# Side-chain swaps in a minibinder against a thiol-disulfide oxidoreductase

The target is a thiol-disulfide oxidoreductase from a Paracoccaceae bacterium.

Target sequence: MEKKLEIIYNENCPVCRFEINHYKTYAAKKNLSIKFIDLNNVDLKKWNLTKDKAAQRLYAFDQGKKYEGVSAFNILWSKMPRYKFLAFIVQIPILNKASNITYDKILAPIIYKMHLKRELKKSINAKATR

Starting binder: QEMSIEDAYEEIMERIIRLYRRRKRARGDDDDDDDDAFFFFFFFLQVAAAALALRLLRRRRQQ

This is the structural model for those sequences.
Amino acid sequence: MEKKLEIIYNENCPVCRFEINHYKTYAAKKNLSIKFIDLNNVDLKKWNLTKDKAAQRLYAFDQGKKYEGVSAFNILWSKMPRYKFLAFIVQIPILNKASNITYDKILAPIIYKMHLKRELKKSINAKATR
Amino acid sequence: QEMSIEDAYEEIMERIIRLYRRRKRARGDDDDDDDDAFFFFFFFLQVAAAALALRLLRRRRQQ
Repeated sequence: MEKKLEIIYNENCPVCRFEINHYKTYAAKKNLSIKFIDLNNVDLKKWNLTKDKAAQRLYAFDQGKKYEGVSAFNILWSKMPRYKFLAFIVQIPILNKASNITYDKILAPIIYKMHLKRELKKSINAKATR
Repeated sequence: QEMSIEDAYEEIMERIIRLYRRRKRARGDDDDDDDDAFFFFFFFLQVAAAALALRLLRRRRQQ
């Protein structure tokens, strides 16, 4: 397998964009082979994802394997020298379980609701200007 | 109109990001050490903001 790590994120999410832009800048400075893909500007069929699914949490694809949620963050952190220790800590079984629960049950649903509100506002505004 | 959890989370995170950007502008572009510490904990800052938003709205609902 020779594929680069691919990170699928939502550029329209301000918090997500802020964090991912930092990782992009760091990866460029360190010449790391990581692709960051905005779910809004690409056909996601290659990754067997819909735009709605991709907006629900972070996805990563590394060497043909799909990672989502905390495990997607973990694989990303593991490829960046500055963040390797964070990836190790979050892989400790108790901490991994706690991280997955808090991300999957709390943080990701909040971010997804923010995404839905933005999409609804775009739909309303489009109708108002017609 | 009732404030939602995601609205509270967004406001908290916008304030955090605004403070980071103001501090970075004051110190210039060559300040990688502070960026390291901030982004090392940023994932957990998001979790904390979400938890705070939940606590604030749960407290209001109980009253």

All structures and binding effects here are computed rather than measured, and they may be mistaken.

## Glu6 to Trp and Phe40 to Val

Glu6, in the binder's first helix, lies against the target's Lys113 and Met114 and forms a salt bridge with Lys117. Phe40, in the second helix, touches the target's Phe85 and Leu86.

It seems from the prediction that this variant binds far less strongly than the parent, the best design so far. Trp6 meets target Ile110 and Lys113, and Val40 meets target Tyr83 and Phe85. The salt bridge disappears, as does binder Ser4's hydrogen bond to Lys117. Lost polar bonds and the smaller side chain at 40 could both contribute.

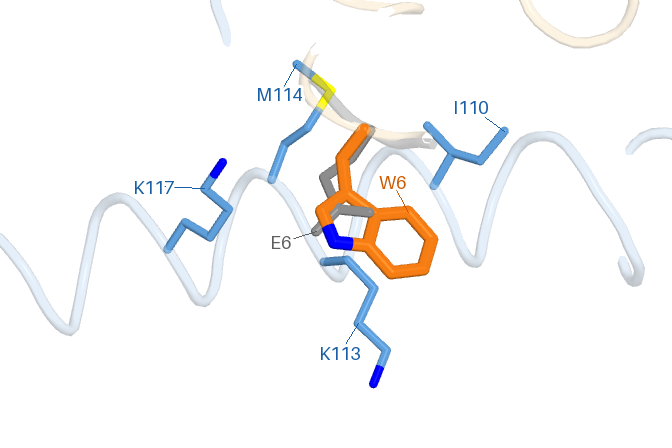
Glu6 to Trp, with the old side chain gray, the new one orange, and target Ile110, Lys113, Met114 and Lys117 blue. Each close-up shows one of several predicted models, with close polar atoms joined by dashes; the text counts only contacts that most of the models share.

## Glu6 to Gln, Glu10 to Val and Gln46 to Phe

Binder Glu6 pairs with target Lys117, and Glu10 rests on target Met114. In the second helix, Gln46 touches target Val15 and Leu107 and hydrogen-bonds to Glu19.

Versus the parent, this variant is predicted to be much the weaker binder. It cannot be placed reliably on the target, so its contacts are unknown. Removing a salt bridge while putting a nonpolar ring beside an acid is a plausible cause.

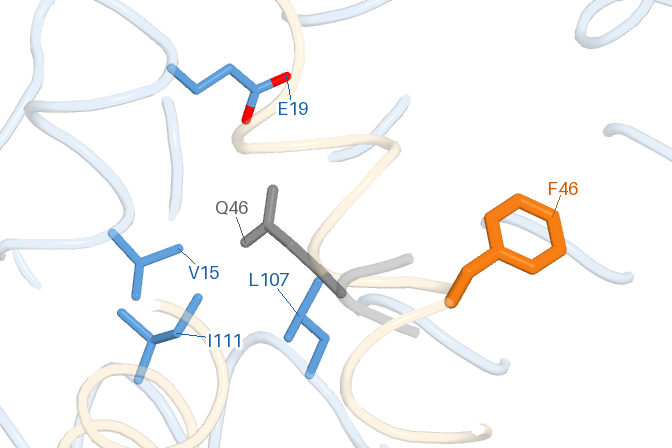
Gln46 to Phe, overlaid on the parent's pose, with target Val15, Glu19, Leu107 and Ile111.

## Ile5 to Val, Phe39 to Gly and Val47 to Ala

Ile5, in the first helix, touches target Ile110. In the second, Phe39 lies against target Phe18, His22 and Tyr83, and Val47 meets target Thr102.

With these swaps, the modelled binder appears to bind less tightly. Val5 keeps its contact, but Gly39 and Ala47 only graze the target. The thinner packing probably matters, and glycine may also destabilize the helix.

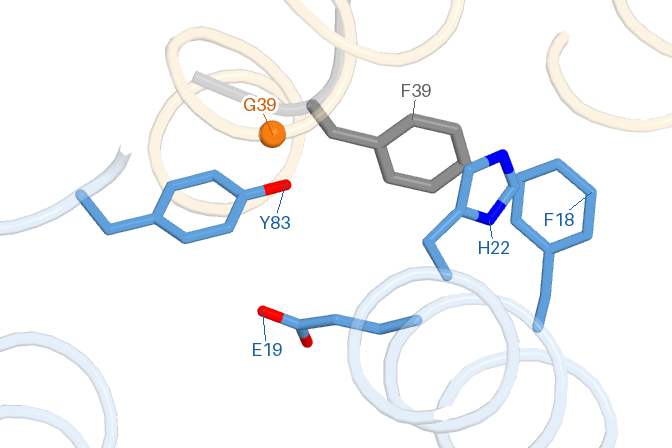
Phe39 to Gly, with target Phe18, Glu19, His22 and Tyr83.

## Glu6 to Asp and Tyr20 to Phe

Both swaps are in the first helix, where Glu6 pairs with target Lys117 and Tyr20 leans on target Phe18.

Modelled in complex with the target, this variant is seemingly no different as a binder, and the parent stays. Asp6 forms salt bridges with target Lys113 and Lys117, and Phe20 still meets Phe18. Keeping the charge and the ring may be enough to preserve their roles.

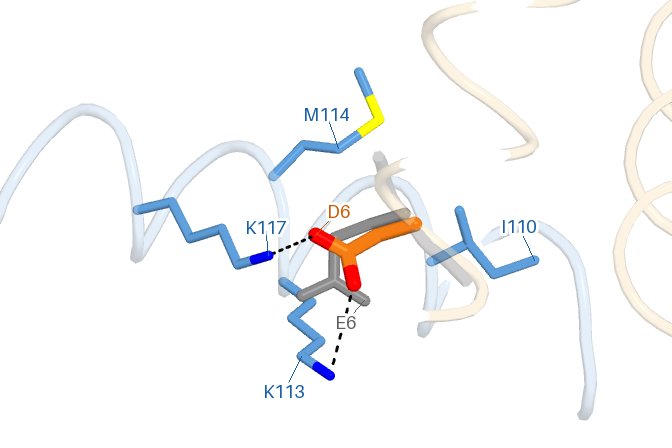
Glu6 to Asp, with target Ile110, Lys113, Met114 and Lys117.

## Tyr9 to Phe and Phe39 to Val

Tyr9, in the first helix, covers target Leu107, Ile110 and Met114, while binder Phe39 sits among target Phe18, His22 and Tyr83.

The predicted effect is a looser hold on the target. Phe9 loses Leu107, Val39 trades Phe18 for target Tyr23, and binder Phe44 leaves target Leu86. Valine is probably a poor substitute for a broad ring, though the missing hydroxyl at 9 may contribute.

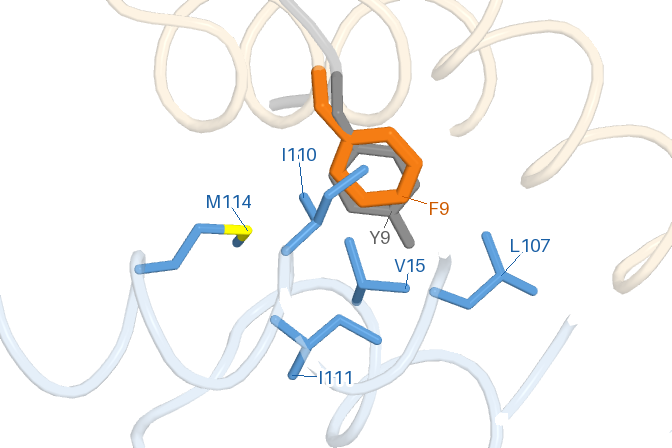
Tyr9 to Phe, with target Val15, Leu107, Ile110, Ile111 and Met114.

## Glu2 to Pro, Arg21 to Tyr and Val47 to Leu

Glu2, in the binder's opening loop, has no lasting target contact. Arg21, in the first helix, touches target Phe18, and Val47 reaches only target Thr102.

By prediction, these swaps are likely an improvement, and the variant becomes the parent. Leu47 spans target Ser99, Thr102, Tyr103 and Leu107, and binder Ala50 gains target Ile106 and Leu107. Pro2 stays uninvolved and Tyr21 keeps Phe18. Leucine's longer reach is the most visible explanation, but it is not tested alone.

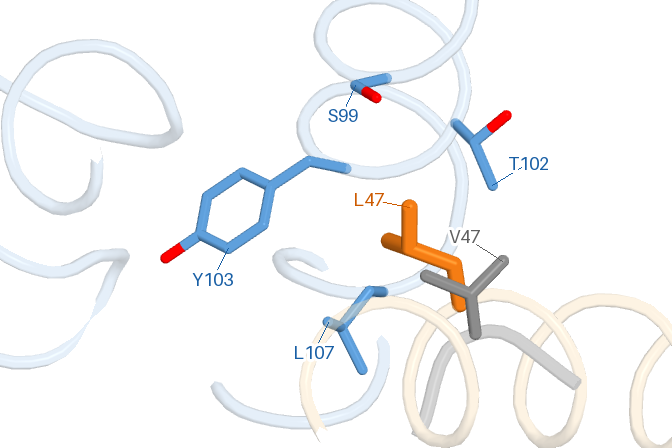
Val47 to Leu, with target Ser99, Thr102, Tyr103 and Leu107.

## Asp29 to Gly and Gln46 to Lys

Asp29, in the loop between the binder's helices, has no regular partner. Gln46 hydrogen-bonds to target Glu19 beside Val15 and Leu107.

It seems that this variant, as modelled, binds about as strongly as the parent, so it is set aside. Lys46 forms a salt bridge with Glu19, and binder Glu10 gains one with target Arg118, but binder Tyr9 and Phe40 lose some packing. The cost of stripping water from charged groups may offset the new pairs.

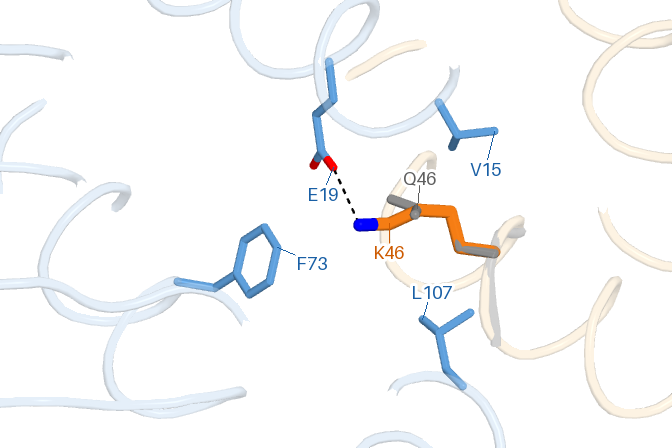
Gln46 to Lys, with target Val15, Glu19, Phe73 and Leu107.

## Ile5 to Leu and Phe43 to Val

Binder Ile5 touches target Ile110. Phe43, in the second helix, nestles among target Phe73, Trp77 and Tyr103.

Versus the parent, this variant is expected to be by far the weaker binder. Leu5 keeps Ile110, but Val43 makes no stable contact, and binder Tyr9, Ile17 and Phe44 lose packing too. Valine is probably too short to reach the target's aromatic cluster.

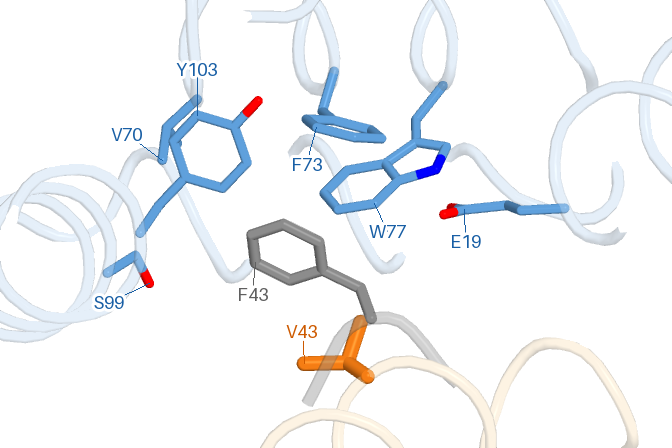
Phe43 to Val, with target residues including Phe73, Trp77 and Tyr103.

## Tyr20 to Phe and Asp34 to Ala

Binder Tyr20 rests on target Phe18, while Asp34, early in the second helix, has no consistent contact.

With these swaps, the binder is predicted to bind more tightly, and both are carried forward. Phe20 keeps Phe18 and Ala34 remains unengaged, but binder Asp36 gains contact with target Tyr26, a hydrogen bond to His22 and a backbone hydrogen bond with Tyr83. Alanine favors helices and may steady this acidic stretch. That would fit Phe20 bringing no gain alongside Asp6, though Ala34 is not isolated.

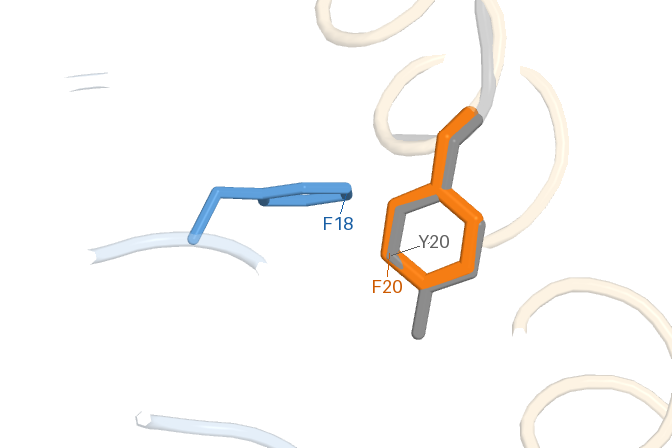
Tyr20 to Phe, with target Phe18.

## Phe39 to Gln and Phe43 to Tyr

Binder Phe39 now touches target Phe18, Glu19 and His22, and Phe43 sits against target Phe73, Trp77 and Tyr103.

Modelled with the target, this variant is seemingly a far weaker binder. Gln39 trades Phe18 for target Tyr23. Tyr43 leaves Phe73 and Trp77, hydrogen-bonding instead to target Thr102 and the backbone of Ser99 and Tyr103. These bonds apparently fail to repay the aromatic packing lost at the two positions.

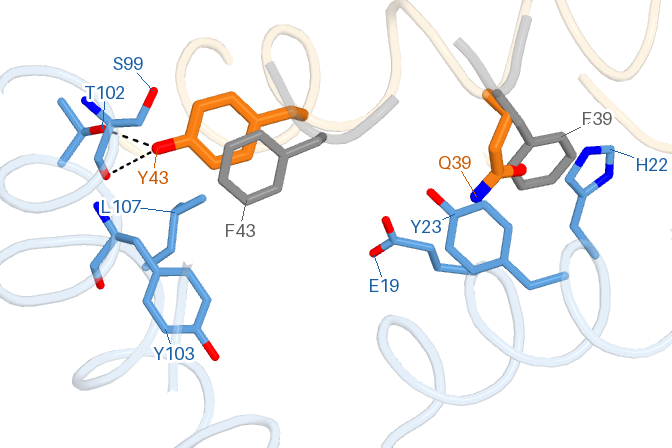
Phe43 to Tyr and Phe39 to Gln, with target Glu19, His22, Tyr23, Ser99, Thr102, Tyr103 and Leu107.

## Ile5 to Val and Gln46 to Lys

Binder Ile5 meets target Ile110, and Gln46 contacts target Val15, Glu19 and Leu107.

The computed hold on the target is neither tighter nor looser, and the parent stays. Val5 retains Ile110, while Lys46 pairs with Glu19 but loses Leu107. Position 5 appears to tolerate trimming, and the salt bridge again shows no evident advantage over a hydrogen bond.

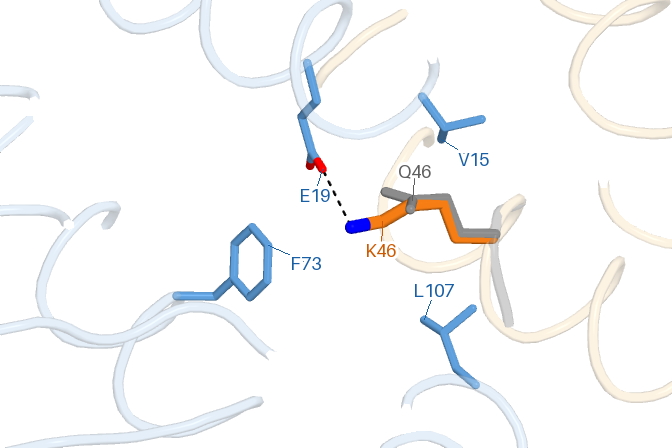
Gln46 to Lys, beside target Val15, Glu19, Phe73 and Leu107.

## Tyr21 to Arg and Gln46 to Lys

Binder Tyr21, which lies on target Phe18, returns to its starting identity, and Gln46 is again swapped beside target Glu19.

The pair is likely a wash in predicted binding and is not kept. Arg21 still touches Phe18, and Lys46 forms its salt bridge. Arginine's long chain and flat tip can lie against a ring, which may let it stand in for tyrosine.

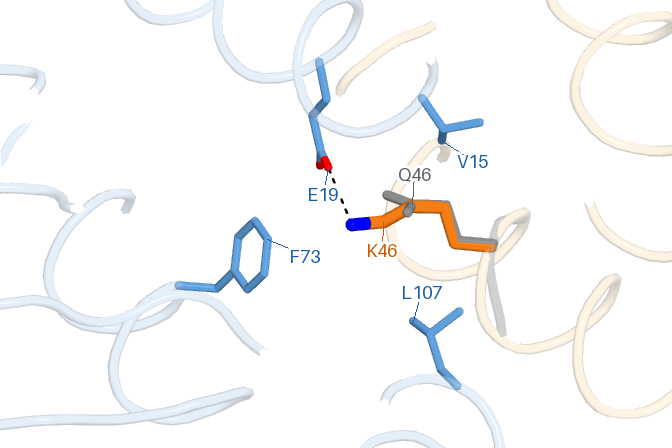
Gln46 to Lys, among target Val15, Glu19, Phe73 and Leu107.

## Asp33 to Asn and Phe44 to Tyr

In the second helix, Asp33 forms a salt bridge with target Arg82, and Phe44 touches target Leu86 and Val90.

It seems from the prediction that this variant binds about as strongly as the parent, which is retained. Asn33 hydrogen-bonds to Arg82, and Tyr44 shifts to target Leu95 and Ser99, hydrogen-bonding to the serine. Each swap may exchange one interaction for another of similar worth.

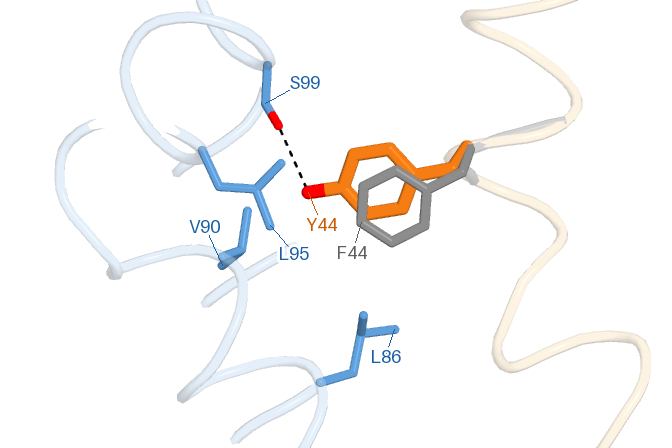
Phe44 to Tyr, with target Leu86, Val90, Leu95 and Ser99.

## Ala8 to Ile and Asp36 to Glu

Ala8, in the first helix, has no persistent target contact. Asp36, in the second, pairs with target Arg82, touches Tyr26 and has hydrogen bonds with His22 and Tyr83.

Versus the parent, this variant is probably the stronger binder as computed, and it becomes the new parent. Glu36 keeps those interactions except the His22 bond, and Ile8 gains none, so the contacts do not explain the result. Glutamate's greater preference for helices is one possibility.

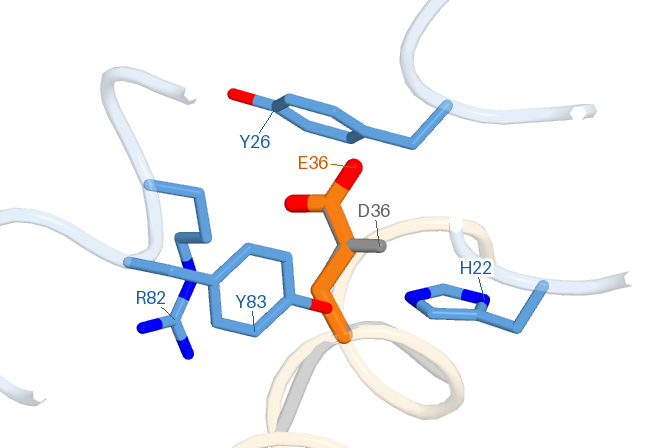
Asp36 to Glu, with target His22, Tyr26, Arg82 and Tyr83.

## Ile5 to Val, Phe20 to Tyr and Tyr21 to Arg

Binder Ile5 touches target Ile110, while Phe20 and Tyr21 share target Phe18.

With these swaps, the modelled binder appears to bind just as tightly, and the parent stays. All three new residues keep the same partners, although a few contacts shift elsewhere. Restoring the starting residues at 20 and 21 costs little, suggesting that their earlier swaps were not the main source of the gains.

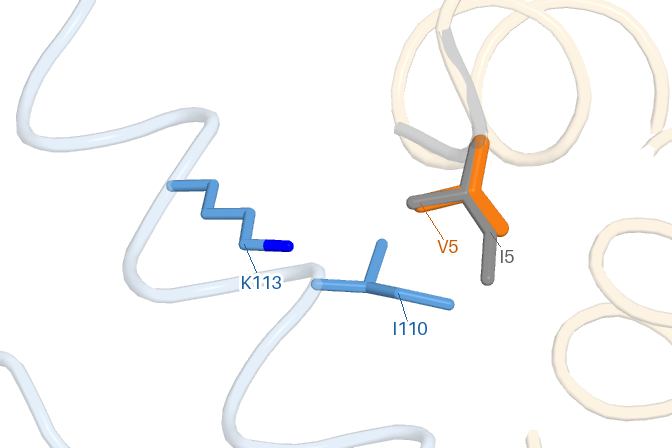
Ile5 to Val, with target Ile110 and Lys113.

## Phe39 to Leu and Leu47 to Ala

Binder Phe39 contacts target Phe18, Glu19 and His22, and Leu47 spans target Ser99, Thr102, Tyr103 and Leu107.

These swaps are likely a large setback for predicted binding. Leu39 touches target His22 and Tyr83 but misses Phe18, Ala47 only brushes Thr102 and Leu107, and binder Phe43 loses target Phe73. Shrinking both side chains probably loosens the second helix's fit.

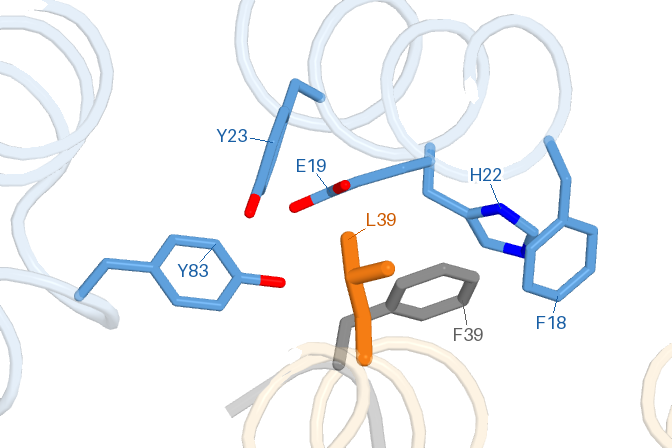
Phe39 to Leu, with target Phe18, Glu19, His22, Tyr23 and Tyr83.

## What the predictions favor

The best design carries Glu2 to Pro, Ala8 to Ile, Tyr20 to Phe, Arg21 to Tyr, Asp34 to Ala, Asp36 to Glu and Val47 to Leu. It is predicted to bind far better than the starting binder, and its interface is modelled with confidence.

Final sequence: QPMSIEDIYEEIMERIIRLFYRRKRARGDDDDDADEAFFFFFFFLQLAAAALALRLLRRRRQQ

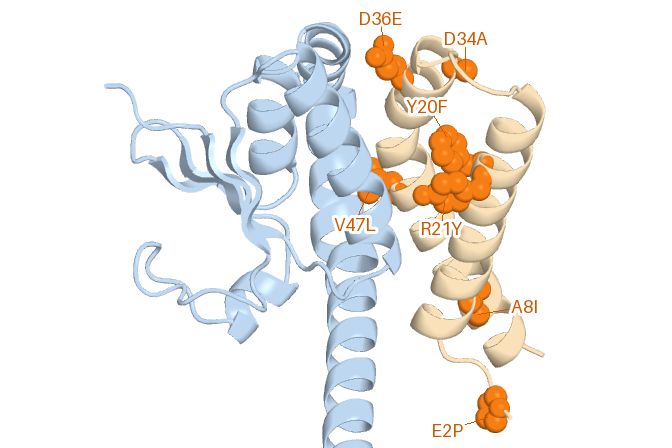
The final complex, with the target pale blue, the binder pale orange and side chains that differ from the start as orange spheres.

The predictions favor a second helix with large nonpolar side chains: Phe39 against target Phe18 and His22, Phe43 among target Phe73, Trp77 and Tyr103, and Leu47 reaching target Tyr103 and Leu107. Around that core, they favor an acid at binder position 6 for target Lys117, Glu36 for target Arg82, and Gln or Lys at 46 for target Glu19. Binder positions 5, 20, 21 and 44 appear more forgiving, accepting Ile or Val, Phe or Tyr, Tyr or Arg, and Phe or Tyr respectively.

They argue against smaller or more polar residues at 39 and 43, alanine at 47, and loss of the charge at 6, though each was tried only alongside other swaps. They also discourage giving up the core's aromatic packing for extra hydrogen bonds.